Q: The binder covers a patch of a DUF3168 domain-containing protein from Roseobacteraceae, made of a helix face, a strand and adjoining loops.

Target: MEETLFQVLSPLGHPVVWGVFDEEQPYPQISLQQISGPGNHTLTGRGGIETARVQINVDAETYLDARDTAAQIALALEAIRNTGGIVRCYELNRRAAHSAADGDVIRRFSLDFKVRYRA

Starting binder: GVLHVLEYEASRRDARRVRRVLFRAARREPGVHYGMMEEERDGRTVFKVMLLAPRTRRMRRAQRRVARAARRELRRRGLEFEEYDRPSISN

The predicted pose of the binder on its target:
Amino acid sequence: MEETLFQVLSPLGHPVVWGVFDEEQPYPQISLQQISGPGNHTLTGRGGIETARVQINVDAETYLDARDTAAQIALALEAIRNTGGIVRCYELNRRAAHSAADGDVIRRFSLDFKVRYRA
Amino acid sequence: GVLHVLEYEASRRDARRVRRVLFRAARREPGVHYGMMEEERDGRTVFKVMLLAPRTRRMRRAQRRVARAARRELRRRGLEFEEYDRPSISN
């Protein structure tokens, strides 16, 4: 799942991280975090379809860069059809927020996606 | 595109500095997209540097340069690390 999401989002031209960014990376920055998903005991068999909830954060120097990058992410994820073990992705939520970074005001958009995938 | 993953393992103590070195090495390589994933394994931090290139020939050169630059800088700074190479995956 993680590598496939990197492959889908990387062509947008921004760094993609599962976790935290080093402060020296250029904006916009795309970070992913799994909010919920299967535990080890939820595997029912080979080829089983599982569901994860993934939060995607876009941090950018301007509101428009954050908004536009978030829109591009949503389009890219919603276009996935049986790619790299991911069956489909569904946008659950999209919201604007602020994040503080070393005295600068950074604009953030956060997206929640439901990801259906083969474990 | 062609995906390649370079795997590094470091102590928690050194994790922040190792992350910075890995990001810098990946960012400097032209013609590839880069990303990072971290996970904890037995009290150590595992870094997966993800690279995506349009073609296998470009990836082979890129991953070698990134690994060499990262290794050189990690050694120069005296950071403890283990390095693992994984086969490239094409999609």

What does that surface offer?

A: The target's helix presents Phe6 among Glu2, Glu3, Gln7, Ser10 and Pro11. Its strand runs from Val16 to Trp18, and the next loop carries Phe21, acidic Asp22 to Glu24, and Gln25. All structures and binding effects here come from computation, not experiment. Each trial alters the template, the best binder so far.

Q: In the binder's helix, Arg19 grazes target Val20 and Asp22. On its second strand, Tyr34 packs against target Pro15 and Gln25, hydrogen bonding to the latter. Does R19K/Y34H make a weaker predicted binder?

A: Yes, a weaker one, with no reliable pose. Histidine's smaller ring may cover less surface, but either substitution could be responsible.

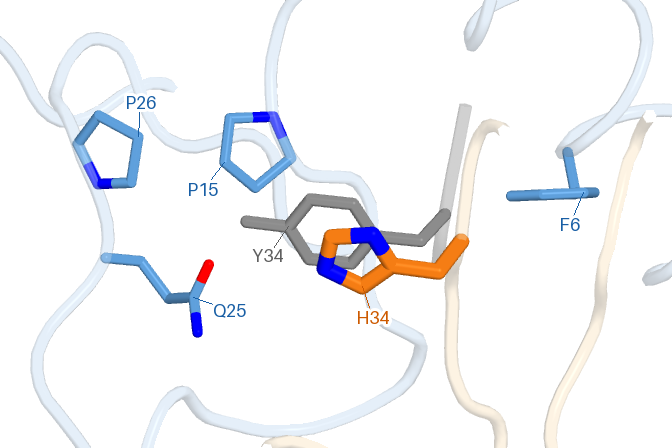
Y34H near target Pro15 and Gln25, with the old side chain gray, the new one orange and target residues blue. These views use one predicted model apiece and draw its polar contacts as dashes; a bond that most other predictions lack is treated as absent in the text.

Q: Binder Leu51, on the third strand, and Asn91, at the chain's end, only brush target Phe6 and Gln7, respectively. Might L51V/N91I be expected to bind more poorly?

A: Yes, much poorer binding is expected, and the binder's placement becomes uncertain. Such faint contacts do not explain the drop.

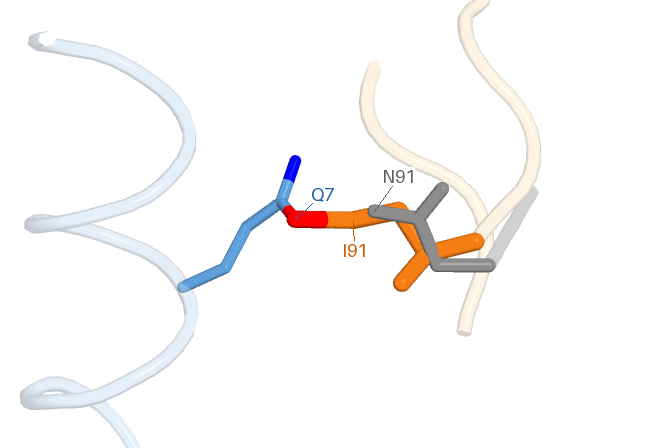
N91I beside target Gln7.

Q: Binder Met37, on the second strand, lies against target Glu2 and Trp18. Does M37N gain or lose affinity?

A: It loses predicted affinity, and no convincing complex emerges. Asparagine is short and polar, so it probably cannot cover the tryptophan ring as a long side chain can.

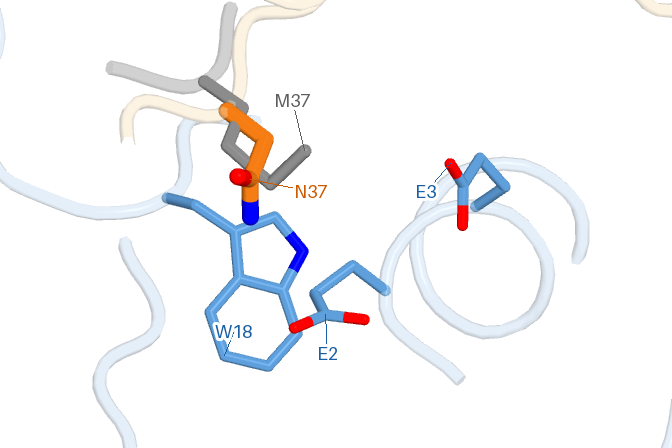
M37N with target Glu2, Glu3 and Trp18.

Q: From the binder's helix, Arg20 forms salt bridges with target Asp22 and Glu24, and Arg24 with Glu24. Does R20I/R24H weaken or strengthen binding?

A: It weakens modelled binding and leaves the pose unresolved. Removing two positive charges opposite an acidic loop is a plausible cause, though their shares cannot be separated.

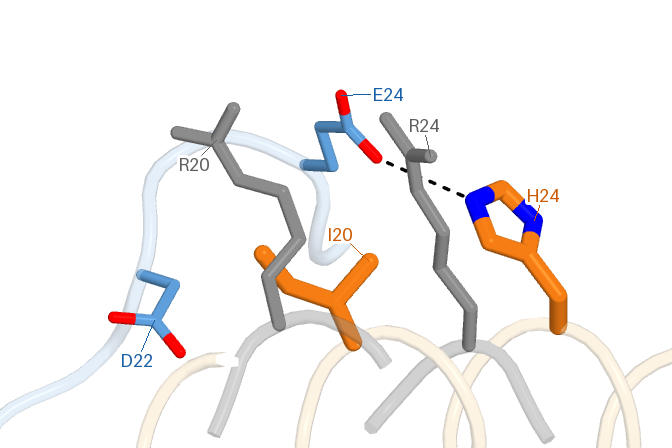
R20I/R24H facing target Asp22 and Glu24.

Q: Would R19H/Y34W hurt how the binder sticks? Its Arg19 skims target Val20 and Asp22, while its Tyr34 rests on Pro15 and Gln25.

A: Yes, it is predicted to hurt badly, with no dependable pose. The helix largely loses a charge as the strand gains a bigger ring, and this pair alone cannot show which matters.

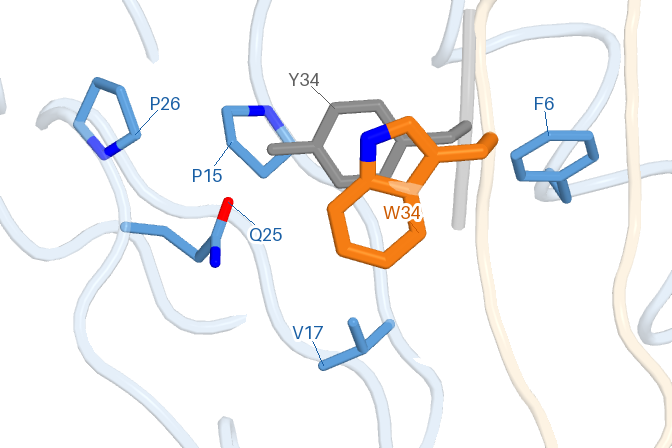
Y34W among target Phe6, Pro15, Val17, Gln25 and Pro26.

Q: Binder Arg20 pairs with target Asp22 and Glu24, and Phe23, one helical turn along, nestles against target Val17, Phe21, Asp22 and Gln25. Is R20V/F23Q a weaker binder?

A: Yes, far weaker in the prediction, without a settled pose. Valine cannot form salt bridges, and glutamine brings a polar amide to a partly greasy site. Either could be costly.

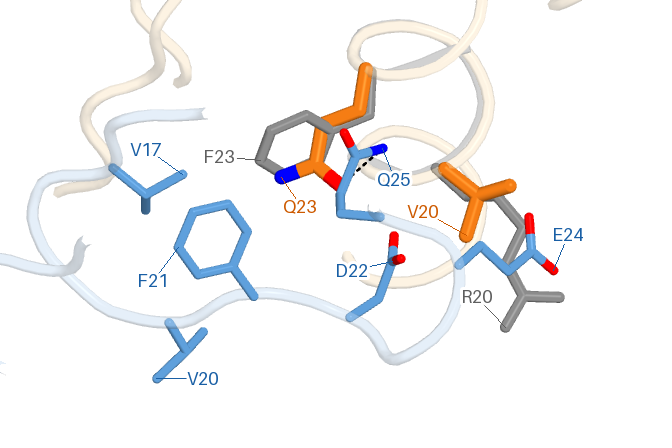
R20V/F23Q near target Val17, Phe21, Asp22, Glu24 and Gln25.

Q: Binder Tyr34 contacts target Pro15 and Gln25, and binder Leu51 hardly reaches target Phe6. Might Y34P/L51M bind more poorly?

A: Yes, poorer binding is expected, and the pose is uncertain. Proline removes the aromatic ring and tends to disrupt strands, making it the likelier suspect, though it is not isolated.

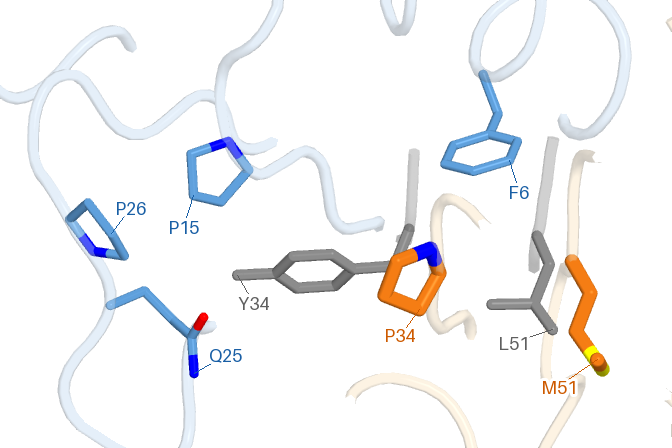
Y34P/L51M with target Phe6, Pro15 and Gln25.

Q: Leu3, on the binder's first strand, sits against target Glu3, Phe6 and Gln7. Does L3I/Y34V, which also replaces the ring over target Pro15 and Gln25, gain or lose affinity?

A: It loses a great deal of predicted affinity, and no trustworthy arrangement remains. Both new side chains branch close to the backbone and may fall short of the surfaces previously covered.

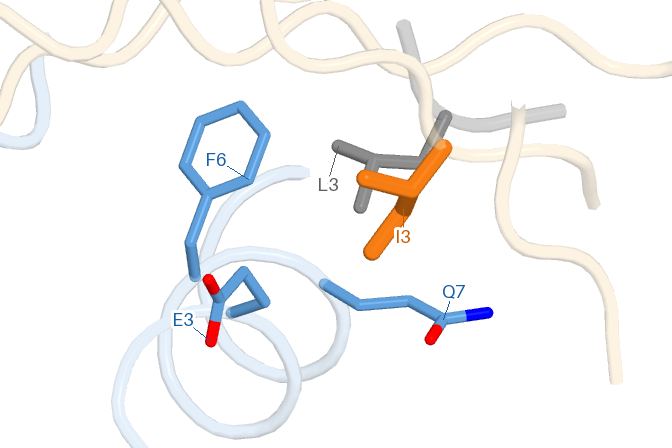
L3I beside target Glu3, Phe6 and Gln7.

Q: Binder Arg24 pairs with target Glu24, and binder Met37 leans on target Glu2 and Trp18. Does R24Q/M37R weaken or strengthen binding?

A: Neither; computed binding is about steady, so the template stays. Binder Gln24 makes no lasting contact. Arg37 keeps methionine's packing and adds salt bridges to target Glu2 and Glu3, while binder Leu52 picks up target Pro11. Gains and losses may cancel. Arginine's packing also suggests that length matters at position 37.

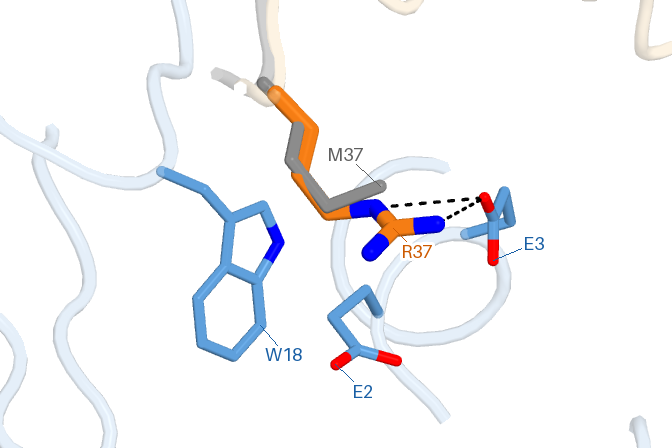
M37R with target Glu2, Glu3 and Trp18.

Q: His33, on the binder's second strand, touches target Ser10 and Pro11 and hydrogen bonds to the Ser10 backbone. Met50, on its third, meets target Glu3 and Phe6. Would H33L/M50H hurt?

A: Yes, it is predicted to hurt greatly, with no clear docking position. Leucine's side chain cannot hydrogen bond, and histidine may be too polar beside Phe6. Both remain candidates.

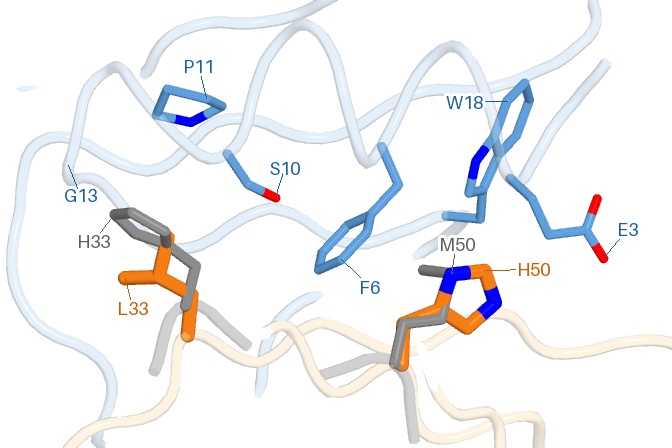
H33L/M50H near target Glu3, Phe6, Ser10 and Pro11.

Q: Binder Tyr34 still packs on target Pro15 and Gln25 and hydrogen bonds to Gln25. Does Y34W alone make a weaker binder?

A: Not weaker; stronger, in fact, by prediction, and it becomes the template. Trp34 keeps both packing partners without the hydrogen bond, so a broad ring seems to matter more than that bond. The earlier R19H/Y34W loss now points to R19H, at least in that pairing, despite Arg19's slight contacts.

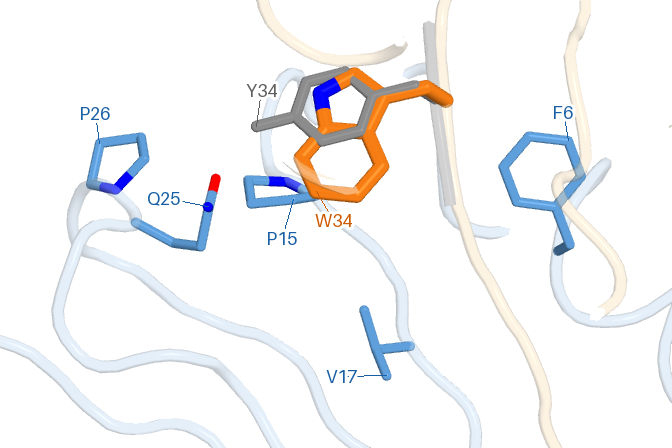
Y34W with target Pro15, Val17 and Gln25.

Q: Binder His33 hydrogen bonds to the backbone of target Ser10, and binder Met36 pairs backbone to backbone with target Val16 and Trp18. Might H33F/M36W bind more poorly?

A: Yes, much poorer binding is expected, and the pose is unreliable. Phenylalanine, like leucine, lacks a side-chain hydrogen bond donor. Tryptophan could keep the backbone bonds, but its bulk might disturb the strand pairing.

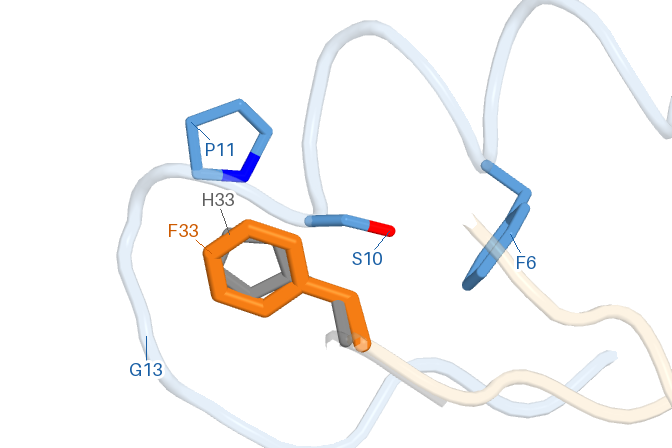
H33F near target Phe6, Ser10, Pro11 and Gly13.

Q: Binder Leu3 and Met50 both press on target Glu3 and Phe6, with Leu3 also reaching Gln7. Does L3F/M50Y gain or lose affinity?

A: It gains substantially in predicted affinity and is the new template, with Trp34 retained. Both rings keep their predecessors' partners, and binder Arg86 gains a salt bridge to target Glu3. Larger aromatic faces probably fit more fully around Phe6, though neither substitution earns the credit alone.

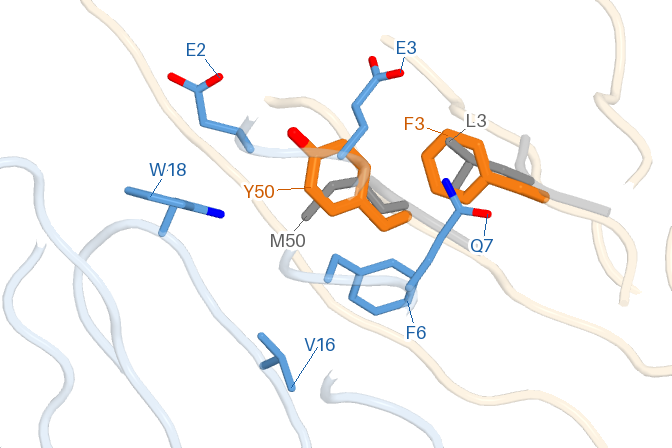
L3F/M50Y against target Glu3, Phe6 and Gln7.

Q: Binder Phe23 contacts target Val17, Phe21, Asp22 and Gln25. Binder His33 touches target Ser10 and Pro11, bonding to the Ser10 backbone. Does F23M/H33N weaken or strengthen binding?

A: It strengthens modelled binding, and both substitutions join the template. Met23 keeps the same partners, while Asn33 keeps the hydrogen bond but sheds the packing. Binder Trp34 now also reaches target Val17 and Phe21, and binder Arg20 packs on target Asp22, although binder Leu52 leaves target Gln7. Flexible methionine may make room for tryptophan, but its contribution is not isolated.

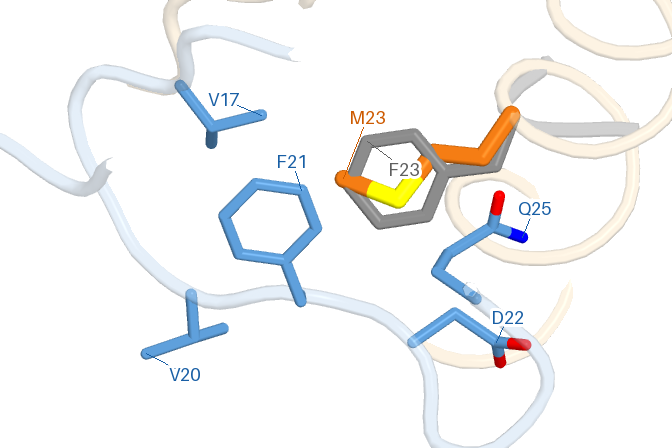
F23M among target Val17, Phe21, Asp22 and Gln25.

Q: Binder Met23 now fills that site between target Val17, Phe21, Asp22 and Gln25. Would M23Y hurt?

A: Yes, it is predicted to hurt severely. Tyr23 hydrogen bonds to the backbone of target Val20 and keeps Phe21 and Gln25, but loses Val17 and Asp22. Binder Asn33 adds a bond to target Ser10. Meanwhile, binder Arg20 stops packing on target Asp22, Arg24 loses its salt bridge, and Trp34 loses target Phe21. A rigid, hydroxyl-tipped ring apparently unsettles its neighbours.

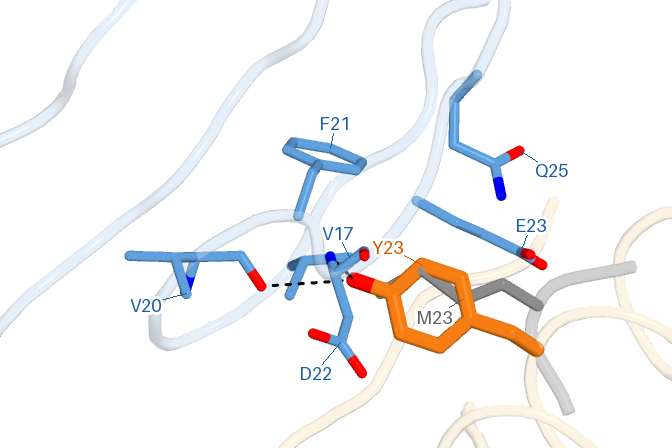
M23Y with target Val17, Val20, Phe21, Asp22 and Gln25.

Q: Binder Met23 retains those contacts in the template, and binder Asn33 bonds to the backbone of target Ser10. Is M23P/N33D a weaker binder?

A: Yes, far weaker by prediction, with no credible pose. Proline may kink the helix and leave the site unfilled, while aspartate normally cannot donate a hydrogen bond to a backbone carbonyl. Either might suffice.

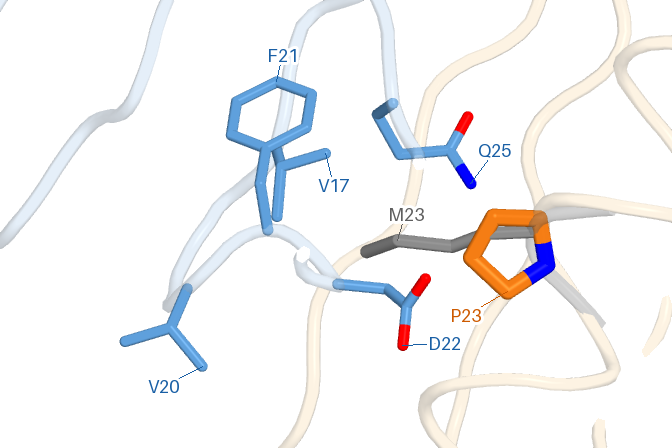
M23P, laid onto the earlier design's pose, near target Val17, Phe21, Asp22 and Gln25.

Q: Which design comes out best overall?

A: The one carrying L3F/F23M/H33N/Y34W/M50Y, which has a confidently modelled interface and is predicted to bind far better than the start.

Final binder: GVFHVLEYEASRRDARRVRRVLMRAARREPGVNWGMMEEERDGRTVFKVYLLAPRTRRMRRAQRRVARAARRELRRRGLEFEEYDRPSISN

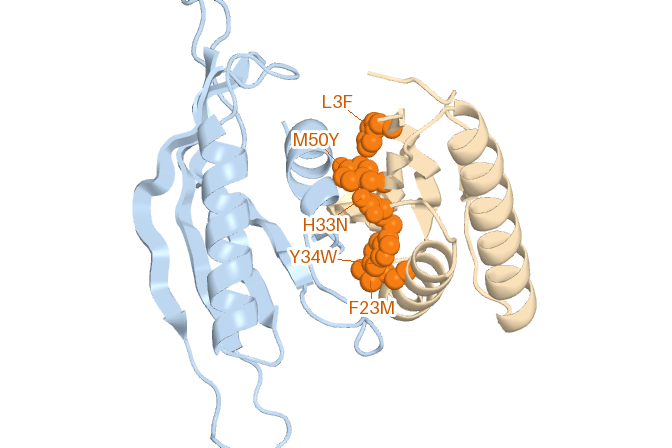
The final complex, with the target pale blue, the binder pale orange and side chains that differ from the start as orange spheres.

Q: What does this target want from a binder?

A: The predictions favor aromatic side chains at binder positions 3 and 50, taken together, around target Phe6. They favor tryptophan at 34 over target Pro15, Val17, Phe21 and Gln25, with flexible, nonpolar methionine alongside at 23. Position 33 appears to need a hydrogen bond donor for the Ser10 backbone, and 37 a long side chain against target Trp18.

The binder's backbone at Met36 and Glu38 pairs with the target's strand, while its arginines at 19, 20, 24 and 27 line the acidic loop. Arg24 can go without a net predicted loss when Arg37 comes in.

The predictions disfavor tyrosine at 23 and asparagine at 37. More tentatively, since these came in pairs, they argue against proline in the contacting helix or strand, smaller residues at 34, greasy or acidic ones at 33, added bulk at 36, and replacing Arg19 or Arg20.